# Fitting a minibinder to the immunity protein Imm2

A binder for this largely helical site on Imm2, an immunity protein from Pseudomonadota, has to cover aromatic and aliphatic side chains interspersed with glutamates and lysines. Burying the nonpolar groups is favorable, but stripping water from their charged neighbors is costly unless they find new partners.

The target sequence: MTEDRVTYGEIRAWFLGSYYSYCRGKLSDKSPWTEGESEVGYAYMELENSFDMPVEKLMLEVLTLVLSAGRSSKAVEKYHLDIISELLKEIDISSALAGLPSEEAAELRTDLKVLGLY

The starting binder, 88 residues long: SNEIIDELEEDIADRVVEVSGGKISKFEAEYYVRAYRAVMEEVYEVLEENVESEEELKRLLFNFIVLAIMEKLDEEEIIEIVKEFLNQ

Modelled complex:
């Protein structure tokens, strides 16, 4: 049962699929709302209830912040950072990374370092 | 939790949809309202200290948060605007 975890790469693929699908819809409408922030929020909300494992939830939050970097208001960034802070009360990052396949761990570690969280 | 803020959240989301001309969906507006809850709490505290009427407090809070979301203002930026308004 615990072996059915979604990988970081799979979460990224689903996130980007949702994001680009929504962006294509907006471009078709010639929307003046062009920043990509709302599209990141759309992809996040589609996925936020799709994962049961704490590490998967952490991966989604990290990915959301990385993909929204430079586009989101500080209020939106703080919202996600606060969620990450709650998750980290139950997740030891070093232990979580050690439990991942090496390539997946390297990808997540890189993104955590970009966010200043590792 | 703040019951006044709880009462306003759906109305704020609806107004965001309306002001955007429907370019922000209700789904997206709910995301922004959730993300801005902490900002709403800070604005509420400033207004509570300066506004006597609950009805006026609700009206001002509603309008300031819609503004903050639509203009992508952070907490510091909207609080500055609120304080400038209150000093007029």
């Amino acid at each position: 049962m615990t072996e059915d975890r979604v990988t970081y790469g799979e979460i990224r693929a689903w996130f980007l699929g949702s994001y680009y699908s929504y962006c294509r819809g907006k471009l078709s409408d010639k929307s003046p709302w062009t920043e990509g922030e709302s599209e990141v929020g759309y992809a996040y909300m589609e996925l936020e209830n799709s994962f049961d494992m704490p590490v998967e939830k952490l991966m989604l939050e990290v990915l959301t912040l990385v993909l929204s970097a430079g586009r989101s208001s500080k209020a939106v960034e703080k919202y996600h950072l606060d969620i990450i802070s709650e998750l980290l009360k139950e997740i030891d990052i070093s232990s979580a990374l050690a439990g991942l396949p090496s390539e997946e761990a390297a990808e997540l570690r890189t993104d955590l370092k970009v966010l200043g969280l590792y | 939790s703040n019951e006044i803020i709880d009462e306003l959240e759906e109305d704020i989301a609806d107004r965001v949809v309306e002001v955007s001309g429907g370019k922000i969906s209700k789904f997206e507006a709910e995301y922004y309202v959730r993300a801005y809850r902490a900002v709403m709490e800070e604005v509420y505290e400033v207004l509570e200290e300066n506004v006597e009427s609950e009805e006026e407090l609700k009206r001002l809070l509603f309008n300031f948060i819609v503004l903050a979301i639509m203009e992508k203002l952070d907490e510091e930026e909207i609080i500055e605007i609120v304080k400038e308004f209150l000093n007029q």

All structures and changes in binding described here were computed, not measured. Each round made replacements in the running best, which stayed unchanged unless the variant improved on it.

## Round 1: Phe27Glu and Lys72Gly

In the Phe27Glu and Lys72Gly variant, predicted binding was weaker than in the starting design. Phe27, on the binder's second helix, had rested against target Tyr42 and Met45, while loop residue Lys72 had formed a salt bridge with target Glu37. The variant could not be placed reliably, and this round did not separate the replacements.

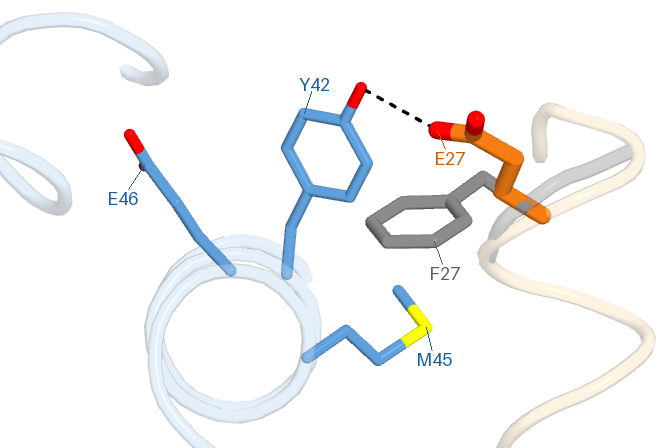
Phe27Glu, with the old side chain gray, the new one orange, and target Tyr42, Met45 and Glu46 blue. Each close-up shows one of several predicted models, with close polar atoms joined by dashes; some don't hold up in repeat predictions, and the text doesn't count them.

## Round 2: Val39Ser

Val39Ser was tried, and modelled binding dropped. The second-helix valine had only grazed target Ala75, and serine made no lasting contact, so the interface offered little explanation.

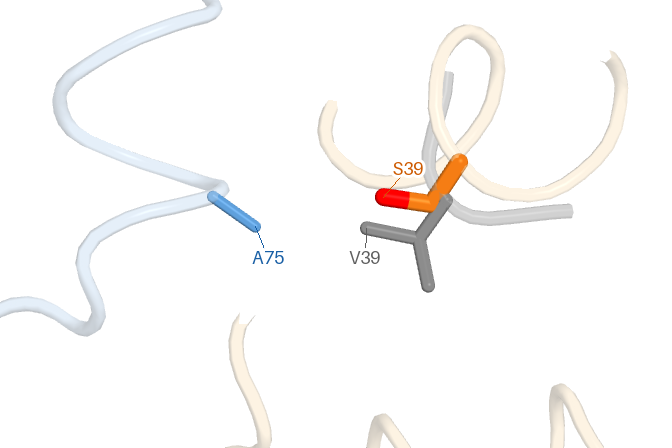
Val39Ser beside target Ala75.

## Round 3: Ile24Val and Tyr32Gly

For Ile24Val with Tyr32Gly, the model expected binding to fall sharply. Loop residue Ile24 had touched target Trp33. Second-helix Tyr32 had covered target Glu37, Ser38 and Val76 and hydrogen-bonded to the Ser38 backbone. No dependable complex emerged. Glycine removes the ring and tends to destabilize helices, a plausible cause, although Ile24Val may have contributed.

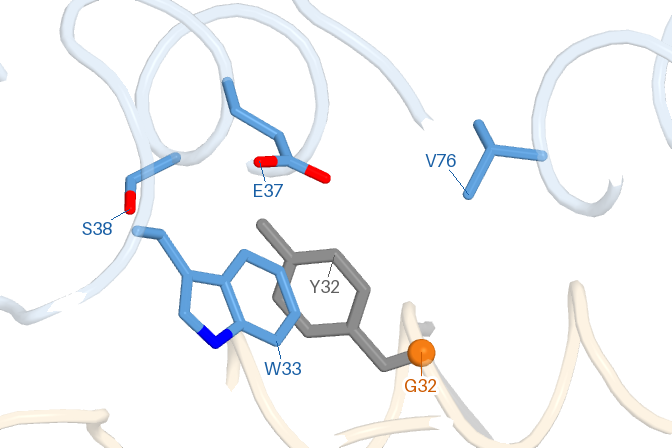
Tyr32Gly with target Trp33, Glu37, Ser38 and Val76.

## Round 4: Lys72Gly

With Lys72Gly alone, predicted binding was weaker than in the running best. The salt bridge to target Glu37 disappeared, and glycine merely brushed target Trp33 and Ser73, suggesting that the charge pair was useful.

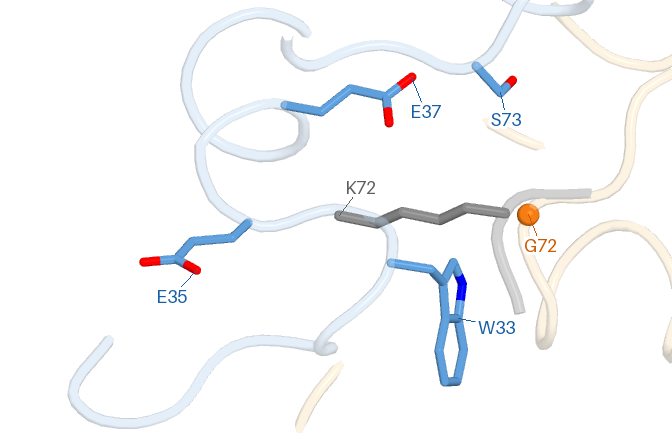
Lys72Gly with target Trp33, Glu37 and Ser73.

## Round 5: Ala38His

Ala38His came next, and binding rose in the model. Alanine, on the second helix, had made no steady contact. Histidine reached target Ala75 and Lys78 and hydrogen-bonded to the Ala75 backbone, probably helping by extending the interface with a ring able to pair with a polar group. Ala38His was carried forward.

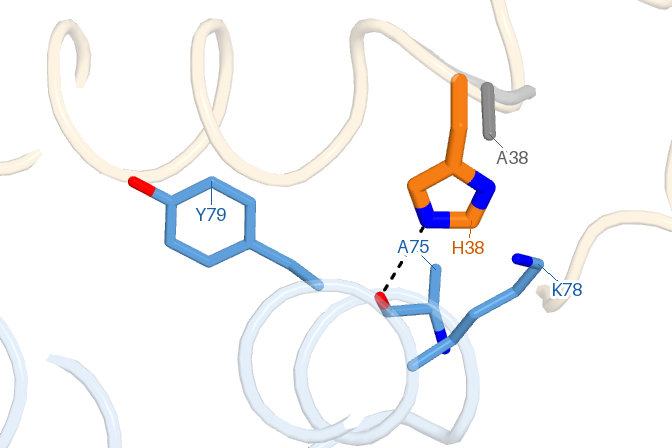
Ala38His with target Ala75, Lys78 and Tyr79.

## Round 6: Arg34Glu

For Arg34Glu, binding was expected to fall steeply. Both side chains at this second-helix position touched and hydrogen-bonded to target Tyr79. However, arginine's salt bridge with target Glu48 gave way to neighboring negative charges, making repulsion the likely cause.

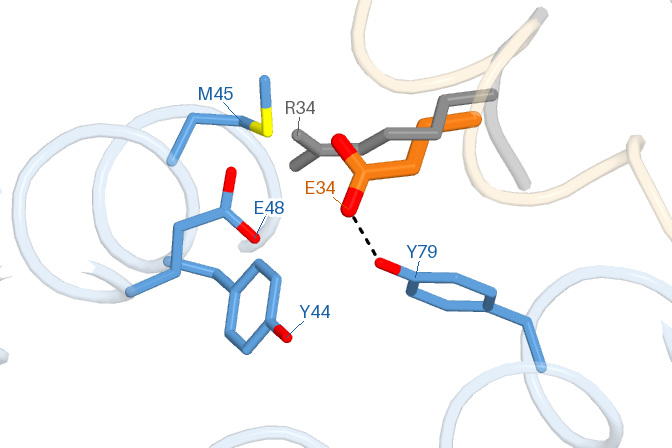
Arg34Glu with target Glu48 and Tyr79.

## Round 7: Tyr36Met

In the Tyr36Met variant, computed binding was far weaker than in the running best. This second-helix tyrosine had hydrogen-bonded to target Ser73 and lain against target Ala75 and Val76. Methionine's lack of a rigid ring and hydroxyl may explain the loss, but the variant's placement was uncertain.

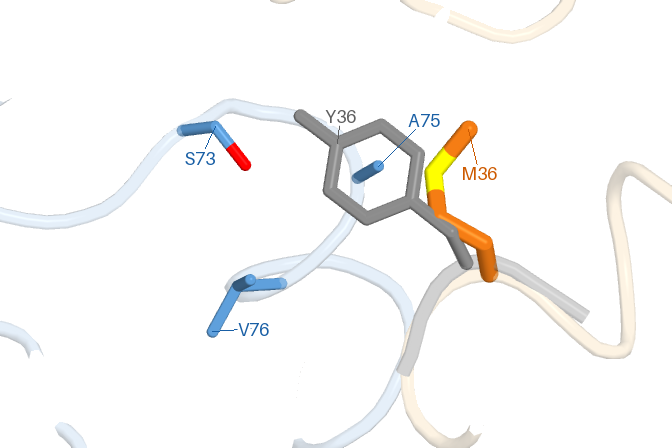
Tyr36Met with target Ser73, Ala75 and Val76.

## Round 8: Tyr32Arg

When Tyr32Arg was tried, modelled binding held roughly steady. Arginine exchanged tyrosine's packing and backbone hydrogen bond for a salt bridge with target Glu37. Meanwhile, binder Glu28 lost its polar links to target Tyr22, Lys26 and Ser38, so gains and losses may have cancelled. Tyrosine stayed.

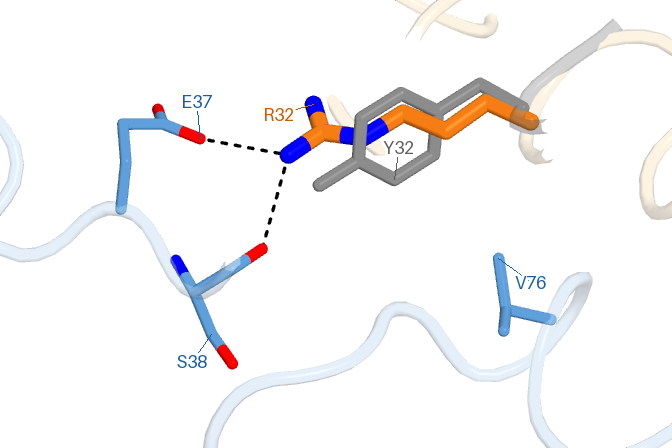
Tyr32Arg with target Glu37, Ser38 and Val76.

## Round 9: Phe27Lys

For Phe27Lys, the model expected binding to hold. Lysine met target Tyr42 and Met45 as phenylalanine had, presumably through its hydrocarbon stem. This suggested that the patch did not require an aromatic partner, though lysine was not adopted.

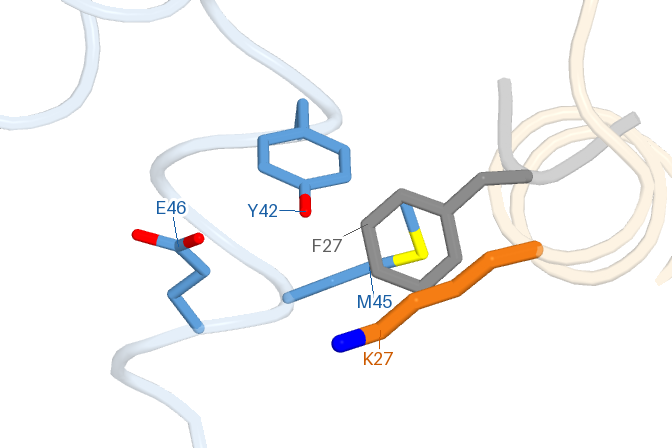
Phe27Lys with target Tyr42, Met45 and Glu46.

## Round 10: Tyr32Lys

The Tyr32Lys variant was predicted to bind more weakly than the running best. Like arginine, lysine traded tyrosine's contacts for a salt bridge with target Glu37. Hydrogen bonds from binder Ser25 to target Tyr22 and binder Glu28 to target Ser38 also vanished. Arginine's flat guanidinium group may substitute better for a ring, though the contacts did not settle this.

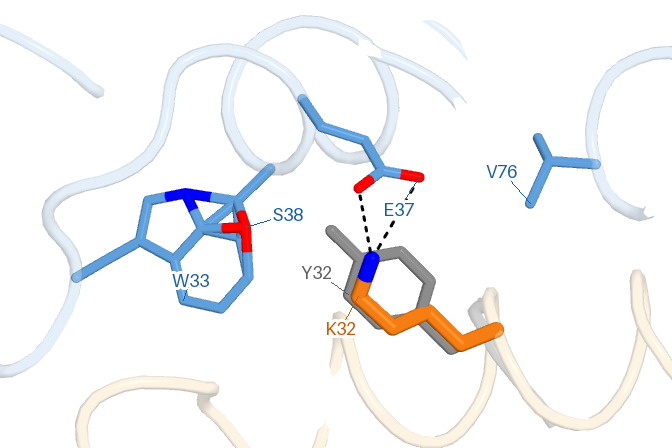
Tyr32Lys with target Trp33, Glu37, Ser38 and Val76.

## Round 11: Lys72Arg

Trying Lys72Arg left computed binding about level. Arginine preserved the bridge to target Glu37, touched target Trp33 and Ser73, and hydrogen-bonded to target Thr34 and the Arg71 backbone. Losses elsewhere, including binder Glu28's bridge to target Lys26, may have offset these additions. Lysine remained.

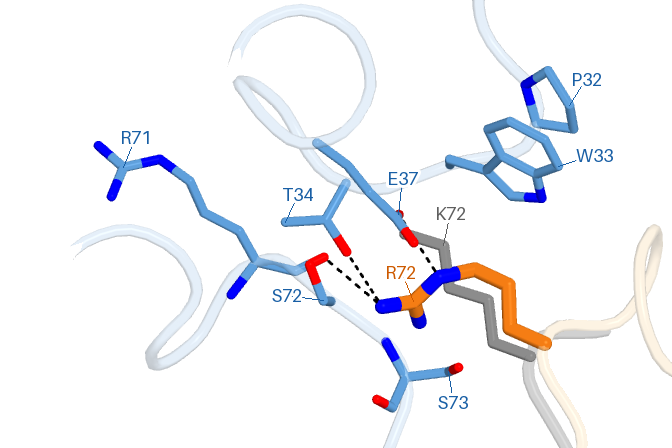
Lys72Arg with target Trp33, Thr34, Glu37, Arg71 and Ser73.

## Round 12: His38Tyr

For His38Tyr, the model expected binding to fall. Tyrosine still leaned on target Ala75 and Lys78 but lacked the backbone hydrogen bond, and binder Asp74 lost touch with target Lys74. Histidine's advantage therefore seemed to involve a well-placed polar atom as well as bulk.

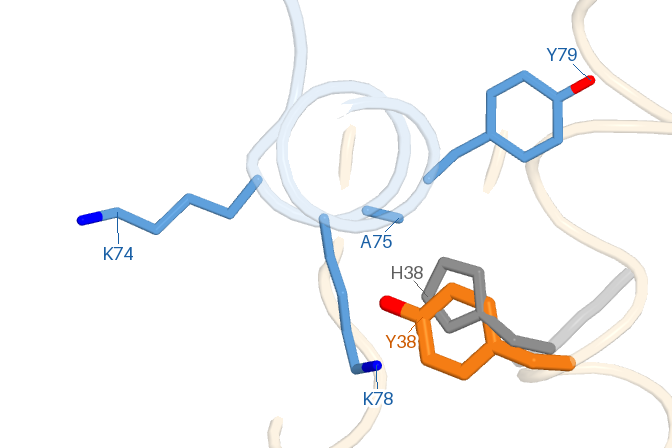
His38Tyr with target Lys74, Ala75 and Lys78.

## Round 13: Phe27Leu and Arg34Glu

With Phe27Leu and Arg34Glu together, predicted binding was far weaker than in the running best. No reliable structure showed what became of the contacts with target Tyr42, Met45 and Glu48. Arg34Glu had been very damaging alone, so leucine's effect remained unknown.

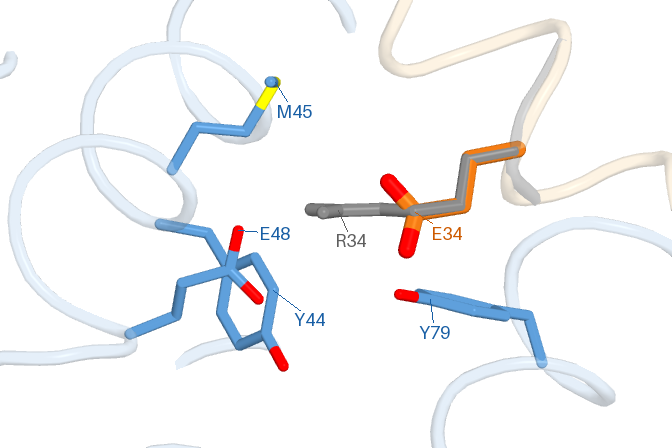
Arg34Glu, overlaid on the earlier design's pose, with target Glu48 and Tyr79.

## Round 14: Phe27Val

Phe27Val was tried, and modelled binding rose greatly. Valine kept the contacts with target Tyr42 and Met45. Binder Tyr32 now reached target Val76, while binder Arg34 met target Met45 and gave up its hydrogen bond to target Tyr79. A compact side chain may have let the helix settle better than the longer phenylalanine or lysine did. Phe27Val joined Ala38His in the running best.

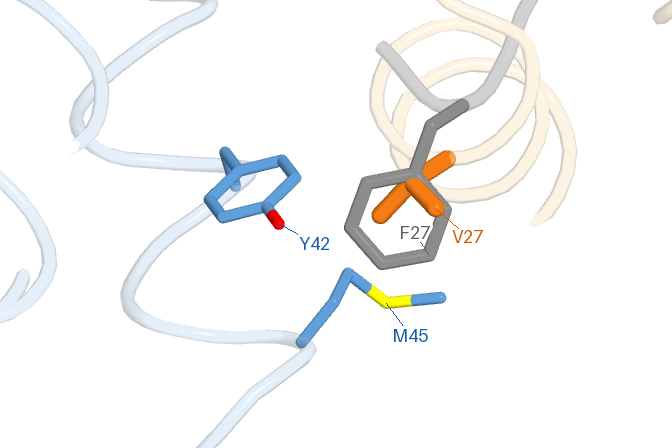
Phe27Val with target Tyr42 and Met45.

## Round 15: Arg34Lys and Glu75Asp

For Arg34Lys with Glu75Asp, binding was expected to rise. Lysine retained the contacts with target Met45 and Tyr79 and the bridge to target Glu48, now also packing against that glutamate. Binder His38 gained contact with target Tyr79. Position 75, on the binder's fourth helix, had no steady target contact before or after. Lysine was thus the likelier contributor, but neither replacement was tested alone. Both were carried forward.

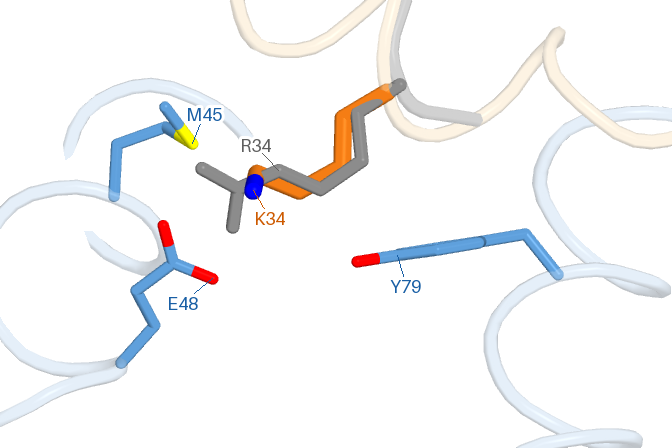
Arg34Lys with target Met45, Glu48 and Tyr79.

## Round 16: Tyr32Trp

In the Tyr32Trp variant, predicted binding was much weaker than in the running best. Tryptophan still touched target Glu37 and Val76 but lost tyrosine's hydrogen bond to Glu37 and its contact with target Ser38. Binder Glu28 also lost its hydrogen bond to that serine, suggesting that the larger ring disturbed its surroundings.

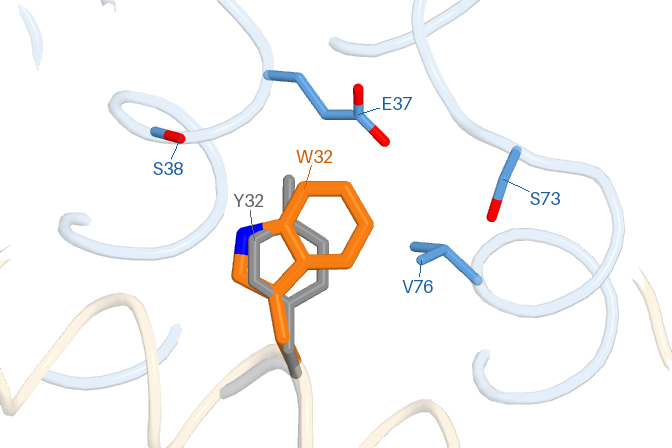
Tyr32Trp with target Glu37, Ser38 and Val76.

## Round 17: Val39Ile

With Val39Ile, binding held about steady in the model. Isoleucine skimmed target Ala75 just as valine had, so its extra carbon apparently found little to bury. Valine was retained.

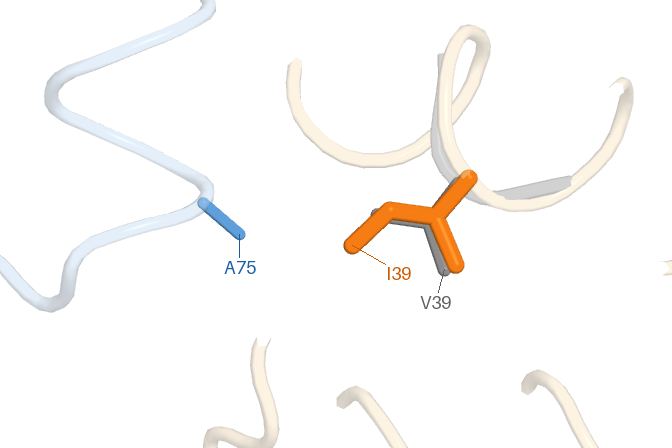
Val39Ile beside target Ala75.

## Round 18: Lys23Arg and Tyr31Trp

For Lys23Arg with Tyr31Trp, the model expected a large fall in binding. Second-helix Tyr31 had nestled among target Gly41, Tyr44, Met45, Val76 and His80. Tryptophan kept most of this packing and a hydrogen bond to His80, but binder Ser25 and Glu28 lost polar links to target Tyr22 and Lys26, respectively. In the binder's loop, Arg23 gave up lysine's contact with target Trp33. The bulkier ring may have shifted the helix, though the replacements were not separated.

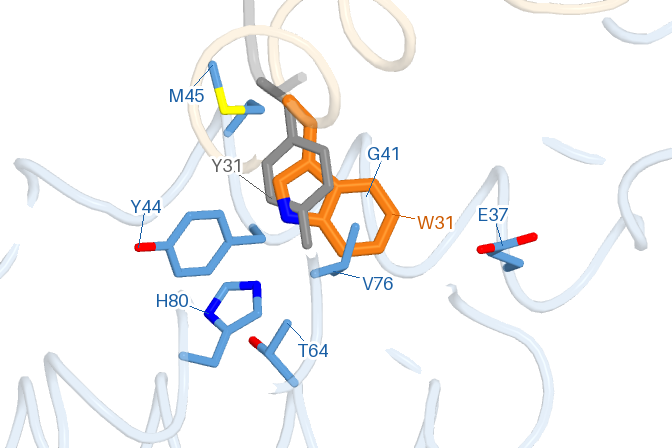
Tyr31Trp with target Gly41, Tyr44, Met45, Val76 and His80.

## Round 19: Lys23Glu

In the Lys23Glu variant, predicted binding was about as strong as in the running best. Glutamate left target Trp33 and only brushed target Lys26 and Ser31, suggesting that lysine's contact contributed little. The replacement was not kept.

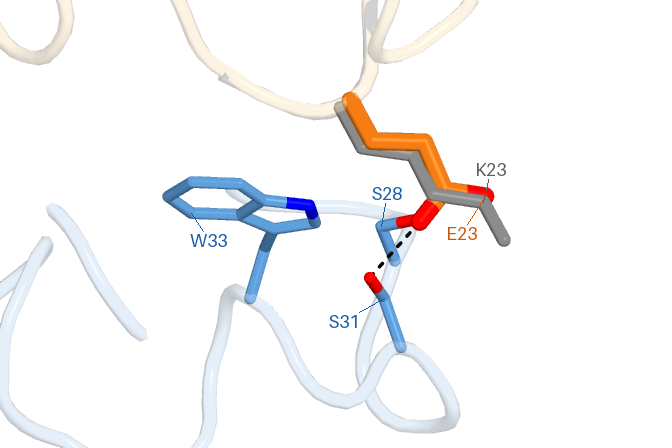
Lys23Glu with target Ser28, Ser31 and Trp33.

## The final design

The overall best came from round 15 and carried Phe27Val, Arg34Lys, Ala38His and Glu75Asp. It was predicted to bind far better than the start, with a confidently modelled interface.

Its sequence: SNEIIDELEEDIADRVVEVSGGKISKVEAEYYVKAYRHVMEEVYEVLEENVESEEELKRLLFNFIVLAIMEKLDDEEIIEIVKEFLNQ

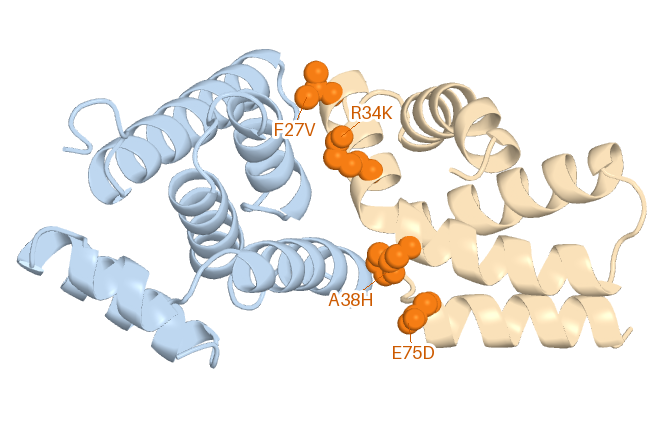
The final complex, with the target pale blue, the binder pale orange, and side chains differing from the start as orange spheres.

## What Imm2 wants from a binder

The predictions favored an interface carried by the binder's second helix. They preferred compact valine at 27 against target Tyr42 and Met45, a positive charge at 34 facing target Glu48, and histidine at 38 reaching the target's Ala75 backbone. Tyrosines at 31, 32 and 36 supplied packing that no replacement bettered, although arginine was tolerated at 32. Binder Glu28, never varied, linked target Tyr22, Lys26 and Ser38, and either lysine or arginine at loop position 72 paired with target Glu37.

The predictions argued against a negative charge at binder position 34, tryptophan or lysine at 32, methionine at 36, tyrosine at 38, serine at 39 and glycine at 72. Tryptophan at 31 and glycine at 32 also looked unfavorable, though each was tested only alongside another replacement.